Researcher: The target is S-adenosylmethionine decarboxylase from Aurunvirus: MYKAERIGTHVILDMVGIDFILLDEMDGFVKWMDGTLWDYECEVLGVQKHKFKPQGFTAVYMLAESHFSIHTWPEKGIAACDIFTCGDISPESIANEVIKWFRPVNFDMKKITR

The starting design is an 87-residue minibinder: LEDVMSEEEAEELAEEYKKEGLDPEEAAIKIAEKLKKEGKVKADVRVYYDIAYIVAGYYNGLGEDDENAILKEASKIYQKVEEVMNQ

Structure prediction before any mutation:
């Protein structure tokens, strides 16, 4: 019987108390995230993004062996992210960069080894 | 924060305030007030978060391998700094 090997680490990040402008500036976030993923050697295969009216955005990054997604609610001061990575890339490290970008008053991070 | 105060300068202030008996929130507020009084803080709240991060690391004896723990403490400190400095 073949046993499944662990294939990656999944981080679920919820942030609250974020400045409205940071949660509404989709293009600024995407530009910064592209650079951050490059620095962590995450190969980006594609980005799907959508700016909502009157505010907020969603972005989904397809990575070579993983993904990153974010949804923002500027009117509530909250953002929800999930980061799944395979191999040696630490999703916690990427999540910590996202936390520093948004400067939330509080956050919750759950790590799931898959 | 690098353009207005080096990380080492901020840590030295945190050390001094800790010796004076200030808690991390009080220390971070004093550092933020010092920078604002010297005209080194504009409408950029990033400086306040950087102060909170440095103070959190110093007061809890945490380094780069403890980044998530530093961020947890920094968020608490930042909340207080934001409340005081935005009045």
């Amino acid at each position: 019987m073949y046993k499944a090997e662990r294939i990656g680490t999944h981080v679920i990040l919820d942030m609250v108390g974020i400045d409205f402008i940071l949660l509404d500036e989709m293009d600024g976030f995407v530009k910064w995230m592209d650079g951050t993923l490059w620095d962590y050697e995450c190969e980006v295969l594609g980005v799907q993004k959508h700016k909502f009216k009157p505010q907020g955005f969603t972005a989904v990054y397809m990575l070579a062996e993983s993904h990153f997604s974010i949804h923002t609610w500027p009117e509530k001061g909250i953002a929800a992210c999930d980061i799944f990575t395979c191999g040696d890339i630490s999703p916690e490290s990427i999540a910590n960069e996202v936390i520093k970008w948004f400067r939330p008053v509080n956050f919750d991070m759950k790590k799931i080894t898959r | 924060l690098e353009d207005v105060m080096s990380e080492e300068e901020a840590e030295e202030l945190a050390e001094e305030y800790k010796k004076e008996g200030l808690d991390p929130e009080e220390a971070a507020i004093k550092i933020a007030e010092k920078l604002k009084k010297e005209g080194k803080v504009k409408a950029d709240v990033r400086v306040y978060y950087d102060i909170a991060y440095i103070v959190a690391g110093y007061y809890n004896g945490l380094g780069e391998d403890d980044e998530n723990a530093i961020l947890k403490e920094a968020s608490k400190i930042y909340q207080k700094v934001e409340e005081v400095m935005n009045q």

Where does it sit?

Modeller: Mainly with its fourth helix against a target patch running from helical N96 and K100, through loop residues R103 and P104, to a strand bearing V105, F107 and M109. All structures and shifts in binding here are predictions, not measurements.

Researcher: Any binding benefit from D65→E with L71→S? The binder's loop residue D65 has no steady contact, while L71 in helix 4 rests against target N96, I99, K100 and F107.

Modeller: None; the pair is a predicted liability. The design has no reliable pose. Losing leucine's packing may hurt in this setting, but neither change is isolated.

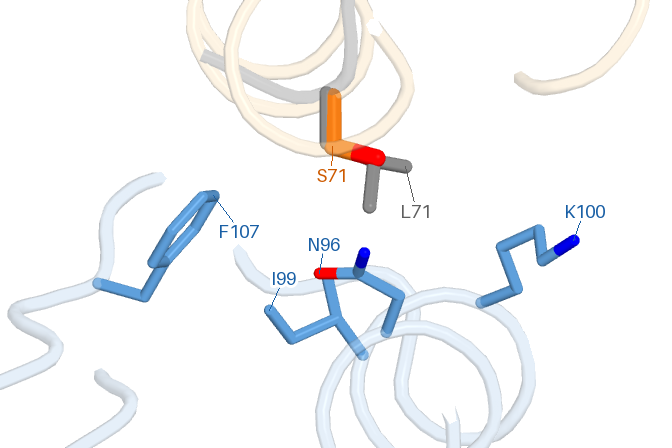
L71→S overlaid on the earlier pose, with the old side chain gray, the new orange, and target N96, I99, K100 and F107 blue. Dashes in these pictures mark polar contacts in a single prediction; the discussion ignores those that don't recur across predictions.

Researcher: Does L71→S make a stronger partner when combined with V45→M? V45, in binder helix 3, only grazes target R103.

Modeller: No, a weaker one is predicted, again without a clear placement. Suspicion falls on the shared serine, though its effect could depend on its neighbours.

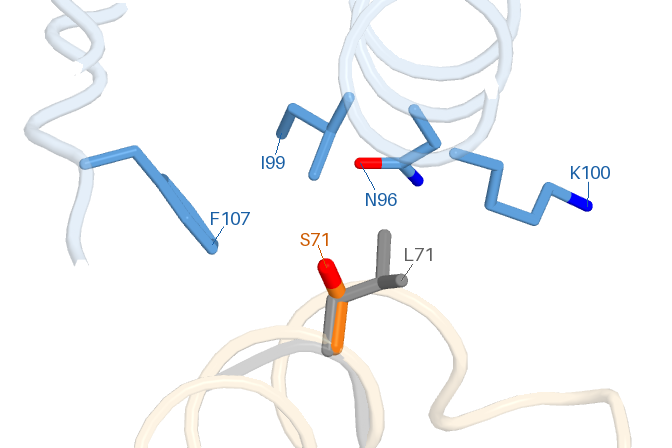
L71→S on the earlier pose, beside target N96, I99, K100 and F107.

Researcher: Where does Y49→F with K72→V land? Y49 in helix 3 leans on target R103; K72 in helix 4 lies against target F107 and hydrogen-bonds to its backbone.

Modeller: Below the current lead in predicted binding, with its position unresolved. Valine cannot make lysine's side-chain hydrogen bonds, although tyrosine's lost hydroxyl might also matter.

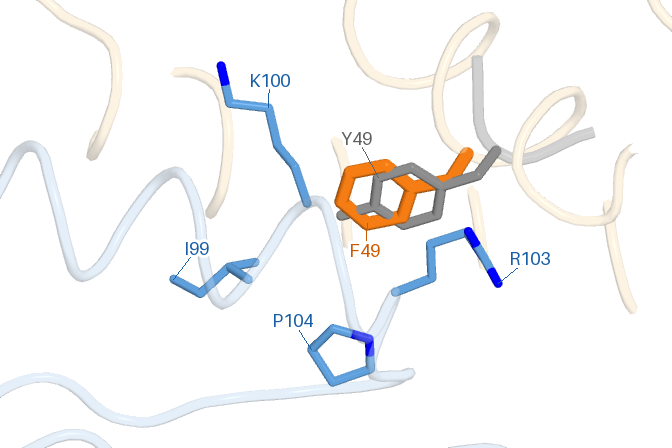
Y49→F near target I99, K100, R103 and P104.

Researcher: How does Y49→E with Y78→N look? These tyrosines, from helices 3 and 4, both press against target R103.

Modeller: Poor; modelled binding deteriorates, and no dependable pose emerges. Arginine may prefer broad aromatic faces here, even over an opposite charge.

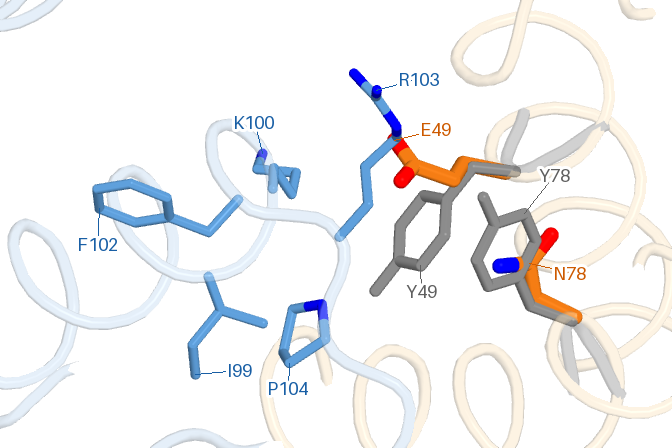
Y49→E and Y78→N on the earlier pose, around target K100, R103 and P104.

Researcher: K72→M with S75→T: gain, loss or wash? K72 bonds to target F107's backbone; S75, a helical turn along, bonds to target P104's backbone and touches V105.

Modeller: A predicted loss, with uncertain contacts. Methionine lacks lysine's donor group, and threonine's extra methyl could crowd the target backbone.

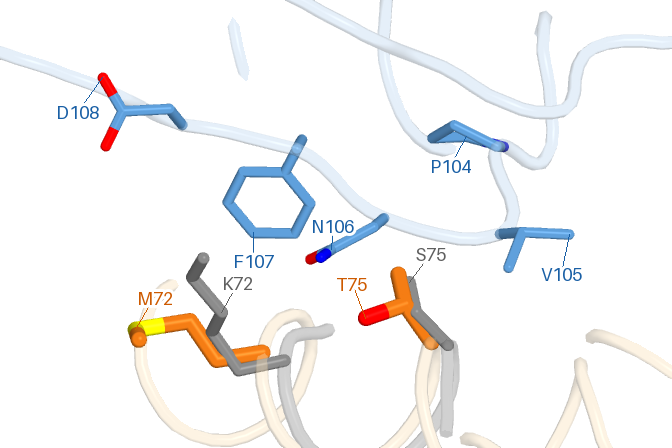
S75→T and K72→M along target P104 to D108.

Researcher: Stronger or weaker with L71→I and K76→Y? L71 sits between the target's helix and F107, while K76 in helix 4 just brushes target V105.

Modeller: Weaker, by prediction, and not reliably placed. Isoleucine's branching or tyrosine's bulk may fit badly.

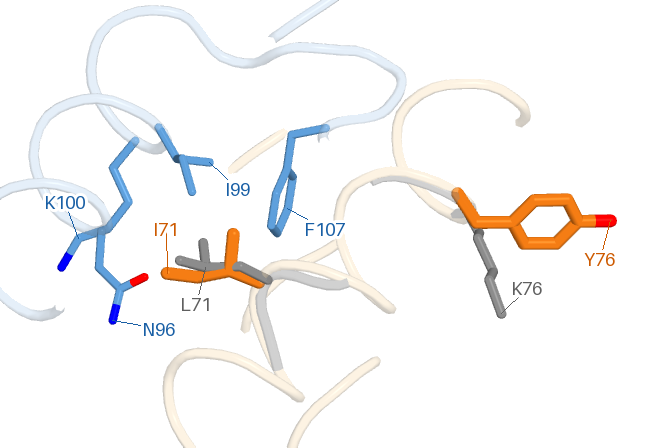
L71→I and K76→Y on the earlier pose, with target N96, I99, K100 and F107.

Researcher: Any benefit from N68→I with E82→K, both in helix 4? N68 hydrogen-bonds to target N96 and touches M109; E82 has no lasting contact.

Modeller: Yes, a predicted benefit, making this the current lead. I68 nestles against target F107 and M109, and K82 forms a salt bridge with target D19. Binder R46 also gains a bond to target W101's backbone and packing against R103. Matching a hydrophobic patch and pairing charges could both contribute.

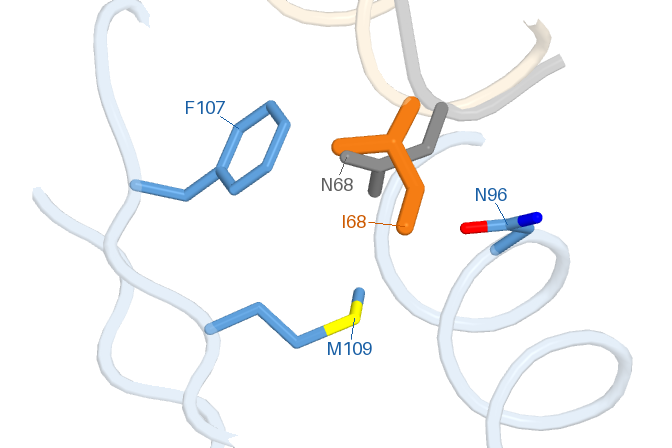
N68→I beside target N96, F107 and M109.

Researcher: Does I68→K with S75→A make a stronger partner? I68 covers that hydrophobic patch, and S75 bonds to target P104's backbone.

Modeller: No, a much weaker one is predicted, with no trustworthy pose. Putting charge on a greasy surface and removing a bonding hydroxyl are both plausible costs.

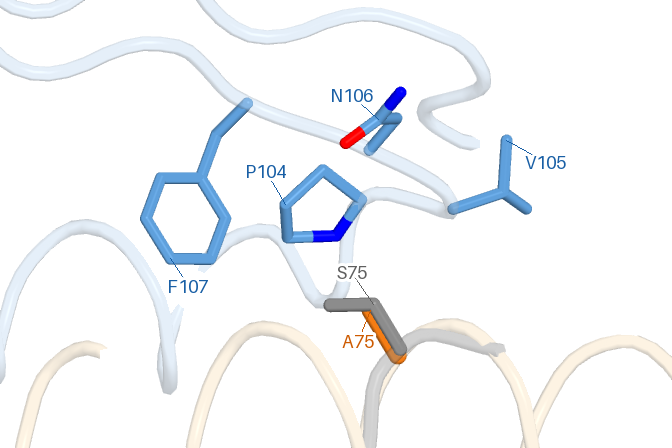
S75→A on the earlier pose, facing target P104 to F107.

Researcher: Where does R46→E with E67→N land? R46 in helix 3 bonds to the backbones of target K100 and W101, and lies against R103 despite their like charges. E67 in helix 4 hydrogen-bonds to target N96 and salt-bridges K100.

Modeller: Far below the current lead in the predictions. E46 does form a salt bridge with target R103, and binder Y53 meets target K100. But N67 scarcely reaches its partners, and binder S75 loses its packing on target V105. The new charge pair apparently cannot repay the lost bonds.

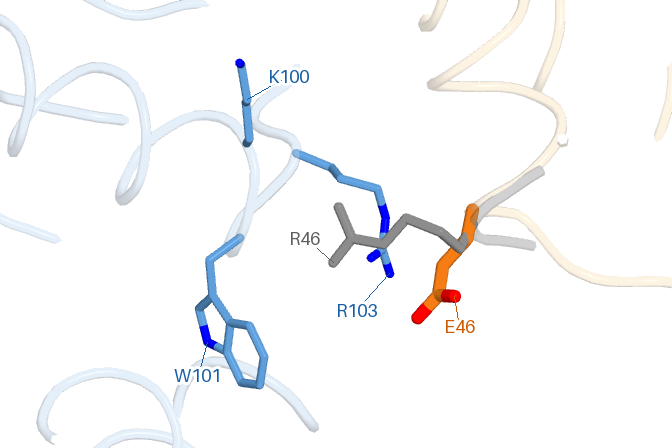
R46→E beside target K100, W101 and R103.

Researcher: How does L71→F with K72→L look? Both old residues touch target F107, and K72 bonds to its backbone and to target N106.

Modeller: Very poor; computed binding drops sharply, leaving the placement unclear. Phenylalanine may be too large, and leucine cannot replace those hydrogen bonds.

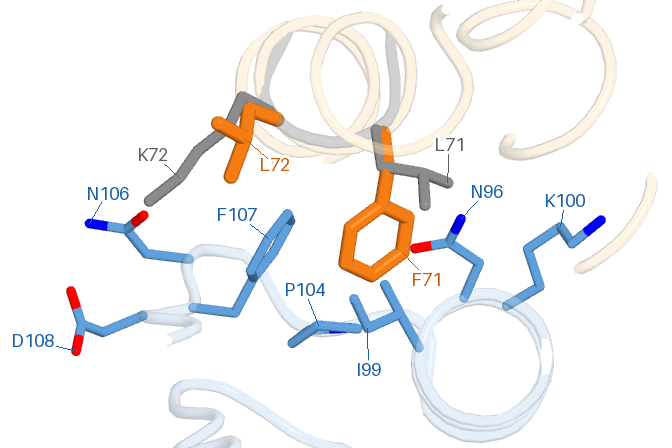
L71→F and K72→L on the earlier pose, near target N96, K100, N106 and F107.

Researcher: K72→F with Y78→E: gain, loss or wash? K72 holds the target strand, while Y78 packs against and hydrogen-bonds to target R103.

Modeller: A large predicted loss, without a credible pose. Removing lysine's bonds or tyrosine's ring could explain it.

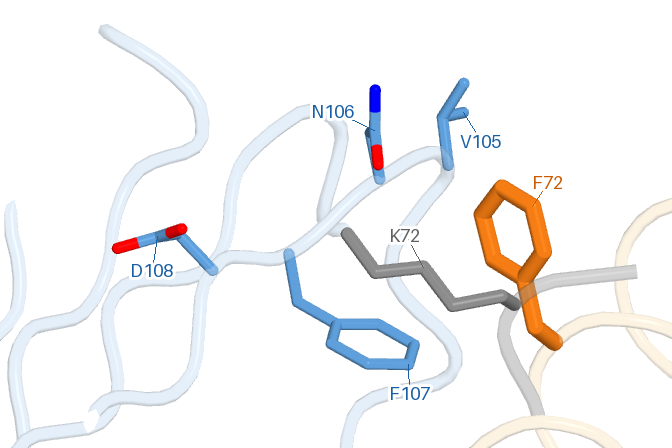
K72→F along target V105 to D108.

Researcher: Stronger or weaker with V45→M and V81→I? V45 skims target R103, and V81 in helix 4 makes no steady target contact.

Modeller: Stronger, as modelled, so both changes carry forward. M45 only grazes target D19 and R103, and I81 still has no steady contact. The contacts don't explain the gain.

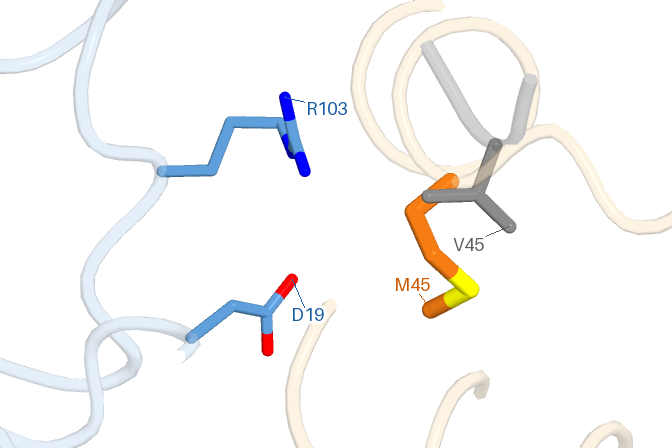
V45→M near target D19 and R103.

Researcher: Any benefit from R46→M with K82→Q? R46 bonds to the target backbone at K100 and W101; K82 pairs with target D19.

Modeller: None; it is a major predicted liability. M46 hardly touches target R103, Q82 hardly touches target D19, and binder S75 slips off target V105. Losing the backbone bonds, the salt bridge or both is probably responsible.

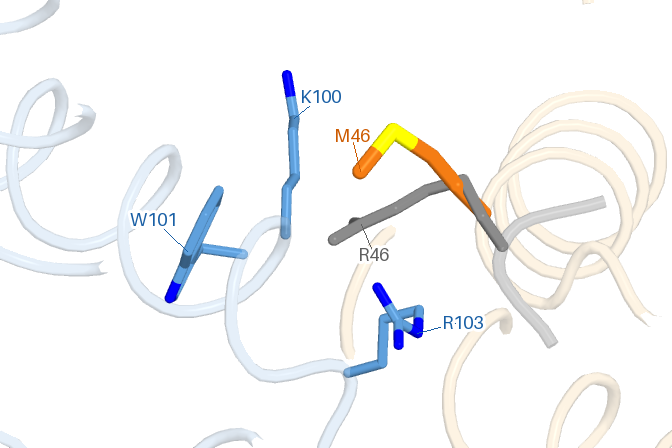
R46→M beside target K100, W101 and R103.

Researcher: Does L71→S with Q79→L make a stronger partner? L71 still contacts target N96, I99, K100 and F107; Q79 in helix 4 rests on target V105.

Modeller: Yes, a stronger one is predicted, and it becomes the current lead. S71 hydrogen-bonds to target N96 and touches F107, while L79 gives target V105 a hydrophobic neighbour. Binder Y53 now bonds to target N96 and packs against K100, and binder I68 reaches N96 too, although binder E67 loses its salt bridge. Serine may leave room for that rearrangement. It appeared earlier in designs predicted to be weaker, so either its setting matters or its companion changes decide the outcome.

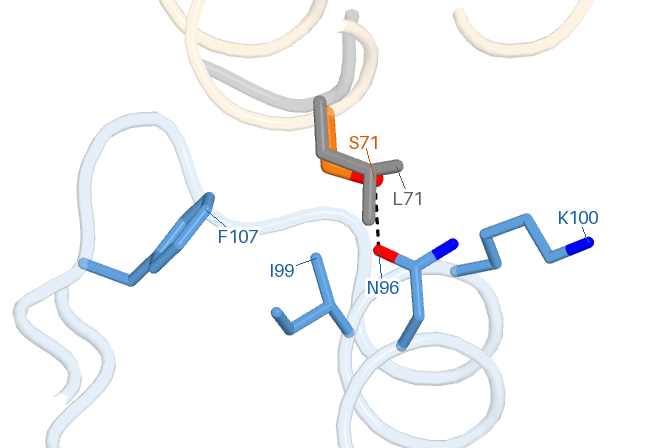
L71→S among target N96, I99, K100 and F107.

Researcher: Where does E67→T with S75→Y land? E67 now bonds to target S93 and N96; S75 sits against target P104 and V105.

Modeller: Far below the current lead in computed binding, with no convincing placement. Threonine may fall short of glutamate's partners, and tyrosine probably overfills serine's space.

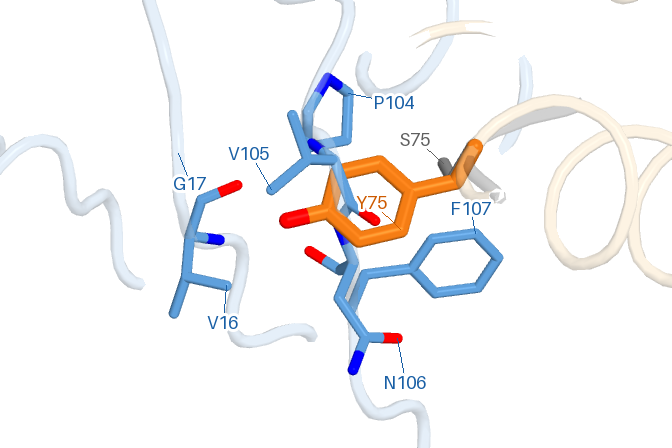
S75→Y on the earlier pose, near target G17, P104, V105 and F107.

Researcher: How does R46→Y with S71→T look? R46 bonds to the backbone at the target helix's end, and S71 to target N96.

Modeller: Very poor; predicted binding falls steeply, and the pose is uncertain. Tyrosine is unlikely to reproduce arginine's bonding, and threonine may add crowding.

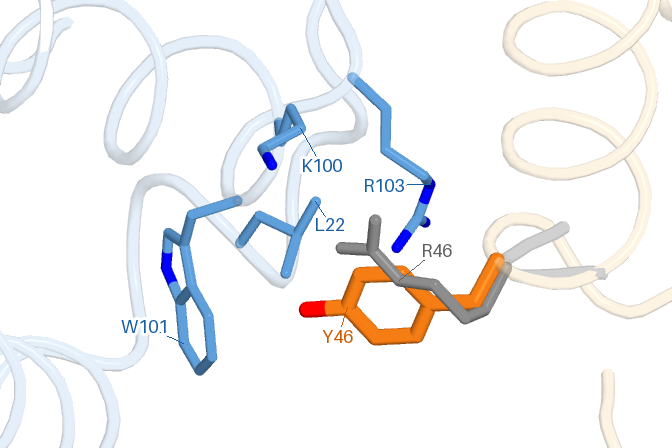
R46→Y on the earlier pose, near target L22, K100, W101 and R103.

Researcher: Which design is best overall?

Modeller: The one carrying V45→M, N68→I, L71→S, Q79→L, V81→I and E82→K. It is predicted to bind far better than the start, with a confidently modelled interface: LEDVMSEEEAEELAEEYKKEGLDPEEAAIKIAEKLKKEGKVKADMRVYYDIAYIVAGYYNGLGEDDEIAISKEASKIYLKIKEVMNQ

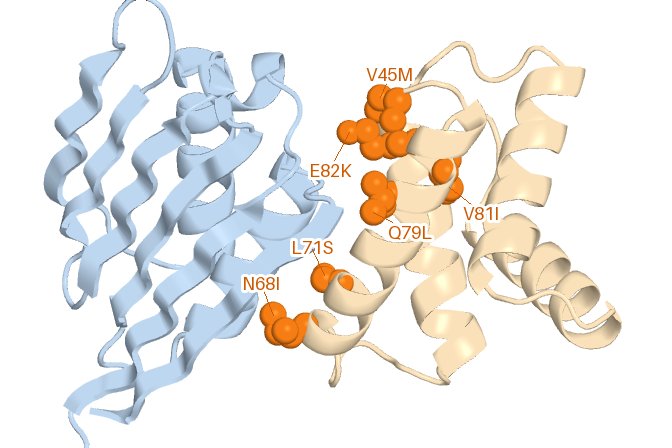
The final complex, with the target pale blue, the binder pale orange and side chains that differ from the start as orange spheres.

Researcher: What does this target want from a binder?

Modeller: The predictions favor hydrophobic side chains along the target strand: binder I68 against F107 and M109, and binder L79 against V105. They also favor hydrogen-bond donors facing the target backbone, namely the binder's long R46 and K72 and its small S75. Binder Y49 and Y78 offer rings to target R103, binder Y53, E67 and S71 offer polar groups to target N96, and binder K82 complements target D19.

They disfavor swapping those backbone-bonding residues for hydrophobic ones, adding bulk at binder position 75, placing charge at 68, or trading the rings for acids. Because the changes come in pairs, each single-position preference remains an inference.